# Editing a minibinder against phosphoglucosamine mutase

The target is phosphoglucosamine mutase from the Microgenomates group.

Target sequence: MPKLFGTSGIRGPADTLFTKQFCVKLGAVFGAWLTSKGREGYVAVAMDPRESSPFIKRHLLQGLAFQGWEILDEGVIPTPALTYFVKQSPAVGGGVMVTGSHIAKDLNGVKLFIDGEEVTKAHELEIEQLFNSAS

Starting binder: DVEDLLEDKADEYIDERGLSPLLRELVYYYYDDDLGAYYLQVVVDDDDDDDDDRILYLFYVDENGEVGVRPIRIRIR

Predicted starting complex, target first:
């Protein structure tokens, strides 16, 4: 299992894992990774209604913007709506969903999408390598 | 039940807005664990426009039992 990623996405305590610095770095790394896959244009971002989700999303999009990505912020929508949007809009190079699903309220998570699907285990290894080598 | 409620809302919405059934391409009914709600997801071509845009409509029941709709414009080209 990748150290950054669990079974589905990145999950952990909202106040200790998802710090501003961590979220900005993750956004920048995902943006750079999308570019390495030949993607360009927008990243669609969305979240669940958890109290910690707006902070996490805001700093993820800062990191994406530092890498030159435009942002399509859809707010609170379900994951199938986000994936459909990412799959069907050619201007959208990837997607980010901030969600804790049904885990404890003091936890949260981030799921990453390319081609309308959650990143694969092979993709996760590539992203983790970038994350571990970045400052 | 929740599915009937959402179907009724979608039918009402379609009638009120004059959405063409010939432009409906995709209808999904699902429960989203992350948001804890049922959704009816309907995709319609924008027939009032020369664009290749589609509109994704989310009909849903919120935690208070109230039915809502969220349109999302999707540019295809």
């Amino acid at each position: 299992m990748p150290k950054l990623f669990g079974t589905s996405g990145i999950r952990g305590p909202a106040d200790t894992l998802f710090t501003k610095q961590f979220c900005v770095k993750l956004g920048a790394v995902f943006g750079a990774w999308l570019t390495s896959k030949g993607r360009e244009g927008y990243v669609a971002v969305a979240m669940d209604p958890r109290e910690s989700s707006p902070f996490i999303k805001r700093h993820l999009l800062q990191g994406l913007a530092f890498q030159g990505w435009e942002i399509l912020d859809e707010g609170v929508i379900p994951t199938p709506a986000l994936t459909y949007f990412v799959k069907q809009s050619p201007a959208v190079g990837g997607g980010v969903m901030v969600t804790g699903s049904h885990i404890a309220k003091d936890l949260n998570g981030v799921k990453l999408f390319i081609d309308g699907e959650e990143v694969t285990k092979a993709h996760e290894l590539e992203i983790e390598q970038l994350f571990n080598s970045a400052s | 039940d929740v599915e009937d409620l959402l179907e009724d809302k979608a039918d009402e919405y379609i009638d009120e807005r004059g959405l063409s059934p010939l432009l409906r391409e995709l209808v999904y009914y699902y429960y989203d664990d992350d948001l804890g709600a049922y959704y009816l997801q309907v995709v319609v071509d924008d027939d009032d426009d020369d664009d290749d845009d589609r509109i994704l409509y989310l009909f849903y029941v919120d935690e208070n039992g109230e039915v809502g709709v969220r349109p999302i414009r999707i540019r295809i080209r």

All structures and binding effects described here come from computation, not measurement.

## Tyrosine 30 to arginine, aspartate 33 to glutamate

With Arg30 and Glu33, the binder's predicted association with the target deteriorates. Originally, binder Tyr30 rests against target Pro78 and Pro80, while Asp33 hydrogen-bonds through its backbone to target His102. The variant cannot be placed reliably. Arginine may suit the nonpolar prolines poorly, but either edit could be responsible.

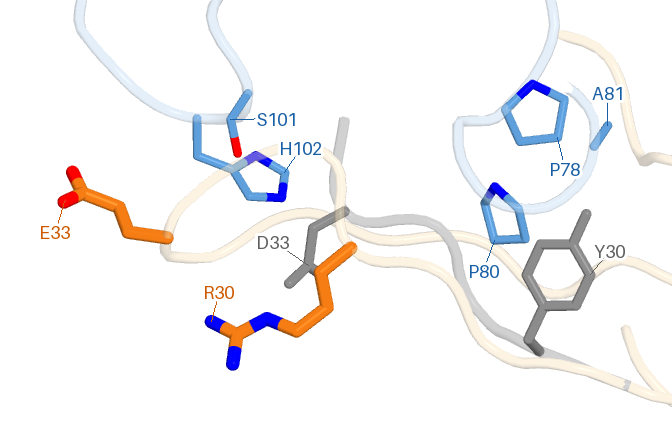
Tyrosine 30 to arginine and aspartate 33 to glutamate, overlaid on the earlier pose near target Pro78, Pro80 and His102, with old side chains gray, new ones orange and target residues blue. Here and below, any dashes link polar atoms that lie close in one sampled model; only those that persist from model to model count as bonds in the text.

## Aspartate 33 to asparagine, leucine 35 to asparagine

If you make these edits, predicted binding goes down. Binder Leu35 extends from a loop to target Asp48, Pro49, Val76, Ile77 and Pro78. No dependable complex emerges for the variant, perhaps because asparagine's polar amide matches this largely hydrophobic patch poorly.

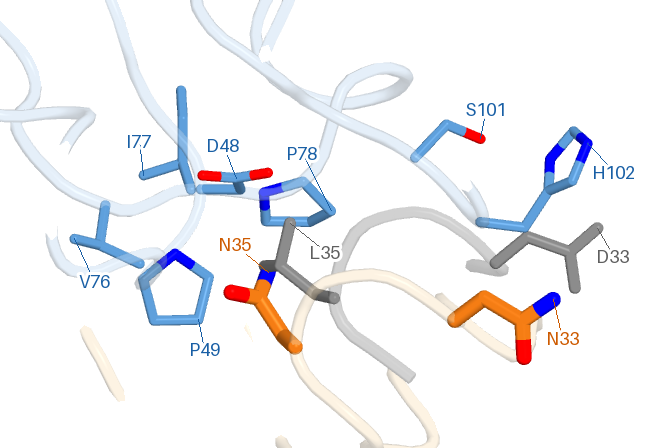
Aspartate 33 and leucine 35 to asparagine, near target Pro49, Val76 and His102.

## Isoleucine 72 to leucine, arginine 75 to glutamine

The binder takes on Leu72 and Gln75, and what follows is a predicted enhancement of binding. Leu72, on the fourth strand, meets target Ile77 and Phe85 just as isoleucine does, and Gln75 retains the backbone hydrogen bond to target Ser89. These unchanged contacts leave the gain unexplained. Both edits carry forward in the current lead.

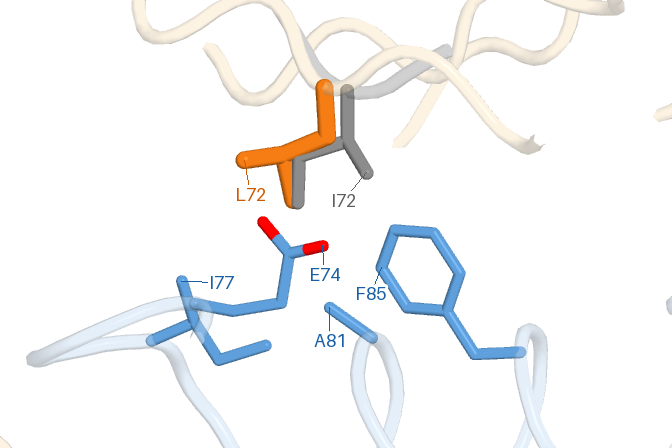
Isoleucine 72 to leucine, beside target Ile77 and Phe85.

## Glutamate 25 to aspartate, leucine 72 to valine

The binder with Asp25 and Val72 is expected to bind less avidly than the current lead. Position 25 loses a glancing contact with target Tyr84. Val72 no longer reaches target Phe85 and only brushes Glu74 and Ile77, suggesting that valine is too short here.

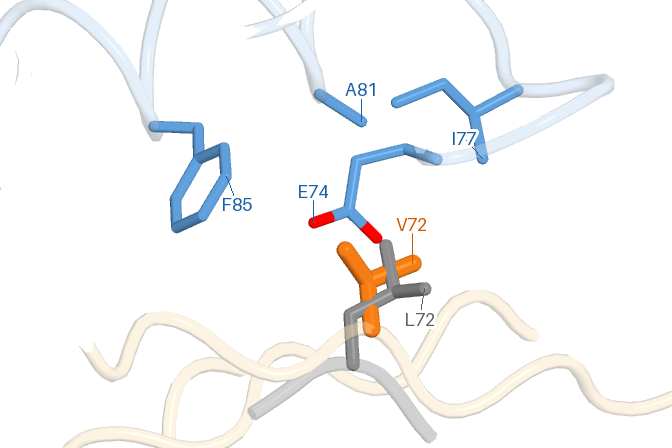
Leucine 72 to valine, near target Glu74, Ile77 and Phe85.

## Leucine 35 to phenylalanine, leucine 58 to histidine

The short version for this pair is much worse predicted binding. Binder Leu58, on the third strand, belongs to the hydrophobic face covering target Ile77 and Pro78. The variant has no trustworthy placement. Histidine may be too polar there, or phenylalanine too bulky at binder position 35.

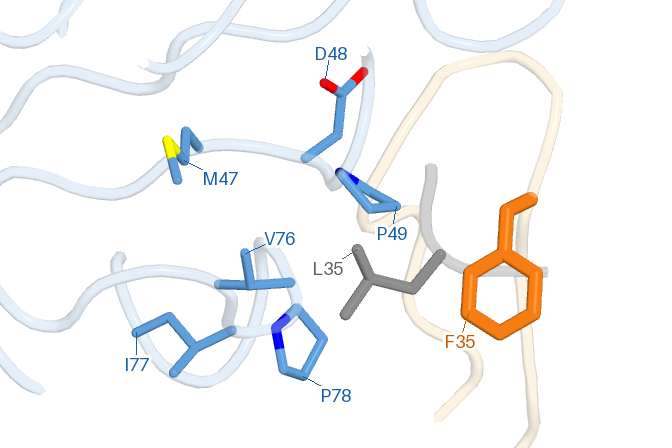
Leucine 35 to phenylalanine, overlaid on the earlier pose near target Pro49, Val76 and Pro78.

## Aspartate 34 to leucine, leucine 35 to isoleucine

This variant's computed affinity decreases sharply. In the current lead, Asp34 hydrogen-bonds to target Thr79, Thr99 and Ser101, which a leucine side chain cannot do. Isoleucine keeps binder position 35 hydrophobic but branches nearer the backbone. The complex is uncertain, and the two effects cannot be separated.

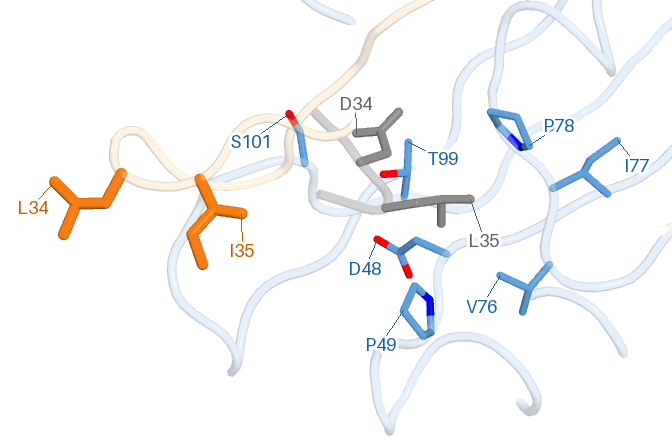
Aspartate 34 to leucine and leucine 35 to isoleucine, overlaid on the earlier pose near target Pro49, Thr99 and Ser101.

## Aspartate 33 to asparagine, aspartate 34 to glutamine

With Asn33 and Gln34, the binder's modelled association deteriorates. Asn33 engages target His102, which the current lead's Asp33 only grazes, and hydrogen-bonds to it. Gln34 keeps a bond to the target's Ser101 backbone but loses those to Thr79 and Thr99, and binder Asp32 also loses its bond to Thr79. These losses may outweigh the gain.

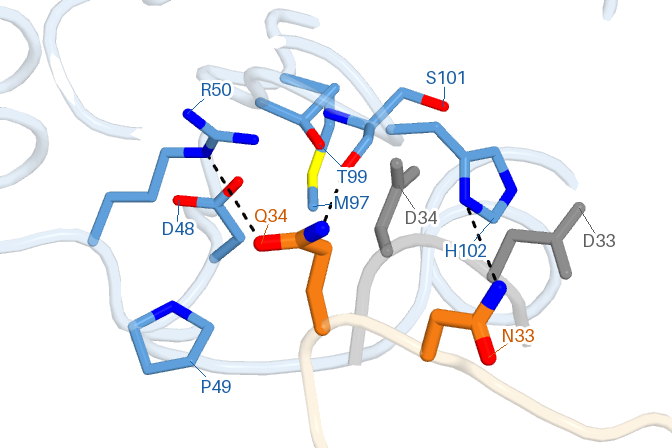
Aspartate 33 to asparagine and aspartate 34 to glutamine, near target Asp48, Ser101 and His102.

## Leucine 56 to isoleucine, leucine 72 to glutamate

If you introduce Ile56 and Glu72, predicted binding goes down steeply. Binder Leu56 lies against target Ala81 and Tyr84, and Leu72 against Ile77 and Phe85. The new contacts are uncertain, but a charge beside hydrophobic residues is a plausible cause.

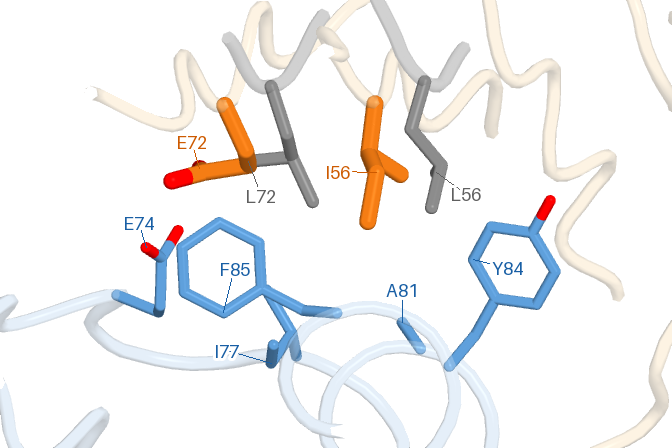
Leucine 56 to isoleucine and leucine 72 to glutamate, near target Ile77, Tyr84 and Phe85.

## Tyrosine 39 to phenylalanine, glutamine 41 to methionine

The binder's second strand receives Phe39 and Met41, and the predicted result is impaired binding. Beforehand, Tyr39 contacts target Pro78, while Gln41 skims target Pro80, Ala81 and Tyr84. Both edits remove polar groups, but without a reliable structure the loss remains unexplained.

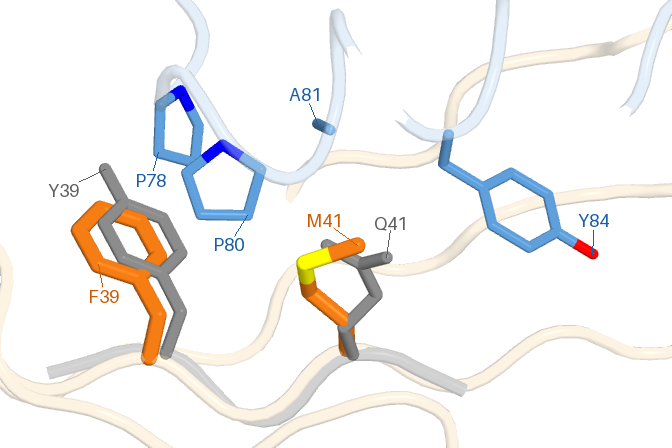
Tyrosine 39 to phenylalanine and glutamine 41 to methionine, near target Pro78, Pro80 and Tyr84.

## Tyrosine 30 to phenylalanine, aspartate 33 to histidine

The binder with Phe30 and His33 is expected to bind less avidly than the current lead. No convincing bound arrangement emerges. Phenylalanine preserves the ring that covers target Pro78 and Pro80, so histidine near target Ser101 and His102 may be the greater disturbance, although this trial isolates neither edit.

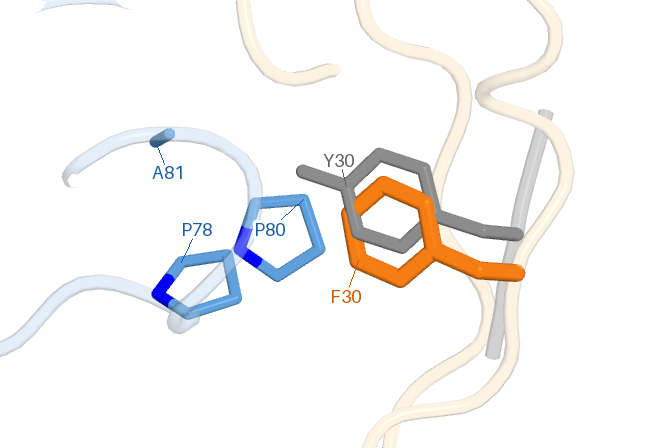
Tyrosine 30 to phenylalanine, beside target Pro78 and Pro80.

## Leucine 35 to phenylalanine, leucine 72 to isoleucine

In short, these edits predict much worse binding. The variant's contacts cannot be assigned. Binder Ile72 merely restores the starting residue beside target Ile77 and Phe85, whereas Phe35 again accompanies a large loss. Its ring may not fit the space leucine fills by target Pro49 and Val76.

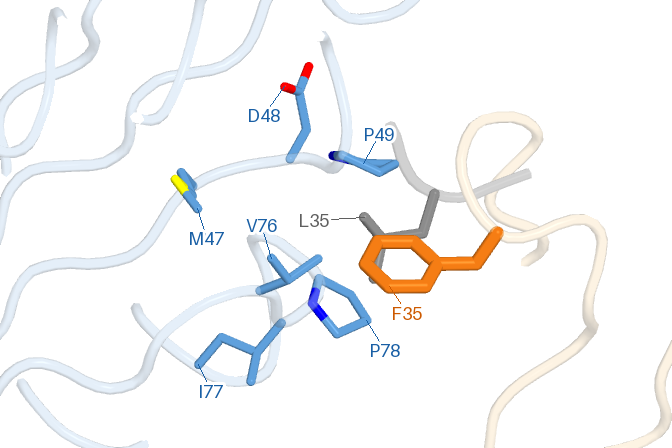
Leucine 35 to phenylalanine, near target Pro49, Val76 and Ile77.

## Aspartate 33 to alanine, leucine 56 to methionine

This variant's computed affinity is roughly maintained. Binder Ala33 gives up only faint contacts, and Met56 covers target Ala81 and Tyr84 as leucine does. Elsewhere, binder Gln41 settles onto target Ala81, while Asp34 loses its bond to target Thr79 and its packing against Thr99. The pair seems tolerated but is not kept.

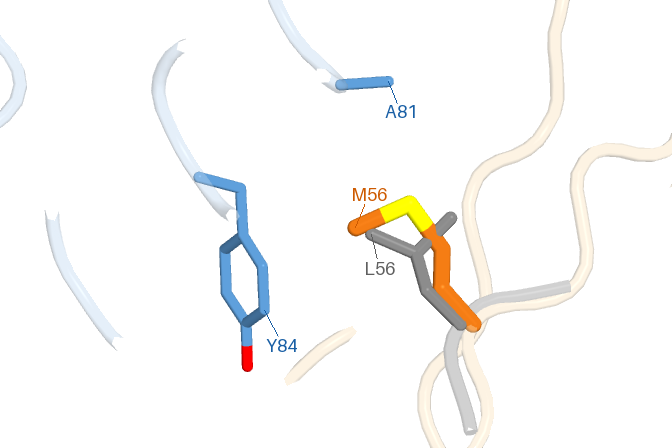
Leucine 56 to methionine, beside target Ala81 and Tyr84.

## Aspartate 34 to leucine, glutamine 41 to methionine

With Leu34 and Met41, the binder's predicted association deteriorates. Met41 makes fuller contact than glutamine with target Pro80, Ala81 and Tyr84. Leu34, however, sits against target Asp48, Ser101 and His102 without hydrogen bonds, and binder Asp32 loses its hold on target Pro78 and Thr79. A bulky hydrophobe in these polar surroundings may displace the loop.

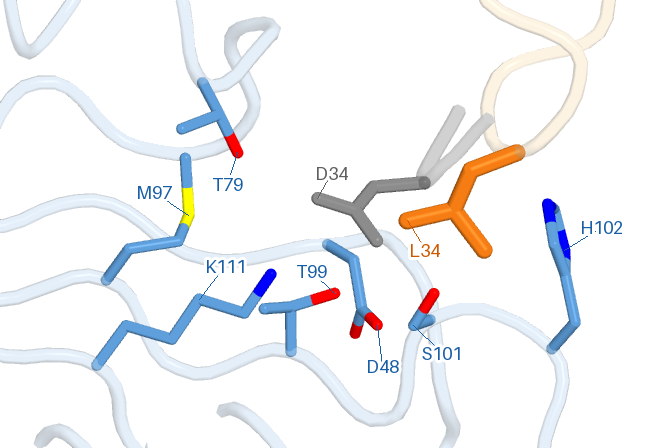
Aspartate 34 to leucine, near target Asp48, Ser101 and His102.

## Aspartate 32 to glycine, glutamine 41 to leucine

If you make these edits, modelled binding goes down. Gly32 lacks aspartate's contacts with target Pro78 and Thr79, only grazing Arg50, Ser101, His102 and Lys105, and binder Leu41 finds no lasting partner. The binder shifts, taking its Tyr30 from the target prolines to His102. Glycine's flexibility may loosen the first strand.

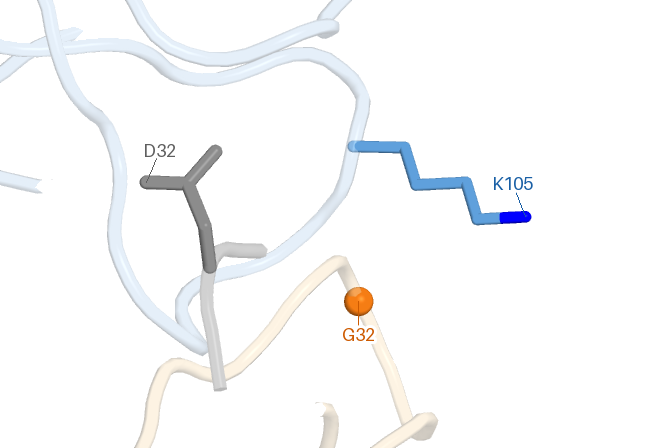
Aspartate 32 to glycine near target Lys105, with the old binder overlaid on the new pose.

## Aspartate 34 to alanine, glutamine 41 to methionine

The binder acquires Ala34 and Met41, and enhanced binding is predicted to follow. Ala34 touches target Ser101 without aspartate's hydrogen bonds, while Met41 lies along the target helix at Pro80, Ala81 and Tyr84. Binder Val27, Tyr28 and Arg54 gain contacts, although Asp32, Leu58 and Leu72 lose some. Both edits join the current lead.

This variant differs from the Leu34 and Met41 variant only at position 34, so alanine is favored over leucine there, plausibly because it is smaller.

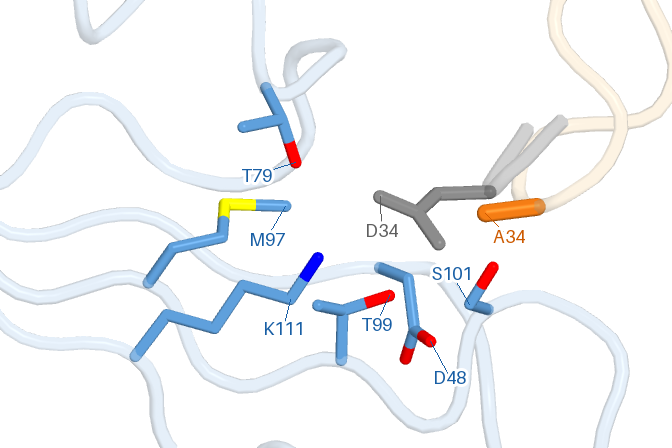
Aspartate 34 to alanine, near target Thr79, Thr99 and Ser101.

## Tyrosine 30 to phenylalanine, leucine 35 to isoleucine

The binder with Phe30 and Ile35 is expected to bind far more avidly than the current lead, and both edits are kept. Phe30 still covers target Pro78 and Pro80. Ile35 retains target Pro49, Val76, Ile77 and Pro78 but leaves Asp48. Such similar contacts do not explain so large a gain. Each edit appears earlier in a losing pair, so those losses may reflect the partner edits or the absence of Ala34 and Met41.

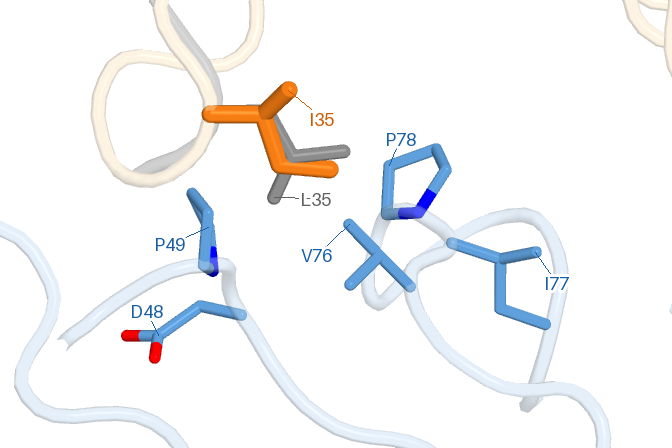
Leucine 35 to isoleucine, beside target Pro49, Val76, Ile77 and Pro78.

## What the target wants from a binder

The best design carries Phe30, Ala34, Ile35, Met41, Leu72 and Gln75. Its interface is confidently modelled, and its predicted binding is far better than the starting binder's.

Final binder: DVEDLLEDKADEYIDERGLSPLLRELVYYFYDDAIGAYYLMVVVDDDDDDDDDRILYLFYVDENGEVGVRPLRIQIR

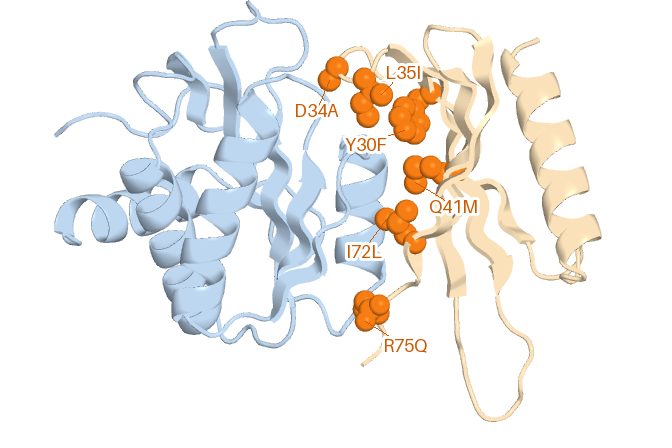
The final complex, with the target pale blue, the binder pale orange and side chains that differ from the start as orange spheres.

The predictions favor a hydrophobic sheet face over the target's Val76 to Phe85 stretch. On the binder, that means an aromatic ring at 30 over the prolines, methionine at 41 alongside a small alanine at 34, and a branched aliphatic residue at 35, preferably isoleucine paired with Phe30. Leucines suit 56, 58 and 72, with methionine apparently tolerated at 56. Polar links border this face: binder Arg70 forms a salt bridge with target Glu74, Arg54 hydrogen-bonds to target Gln88, and the Gln75 backbone bonds to target Ser89 and Ala91.

The predictions disfavor binders with arginine at 30, glycine at 32, leucine or glutamine at 34, phenylalanine or asparagine at 35, histidine at 58, and valine or glutamate at 72. Because the edits come in pairs, most of these preferences are inferences that may depend on neighboring residues.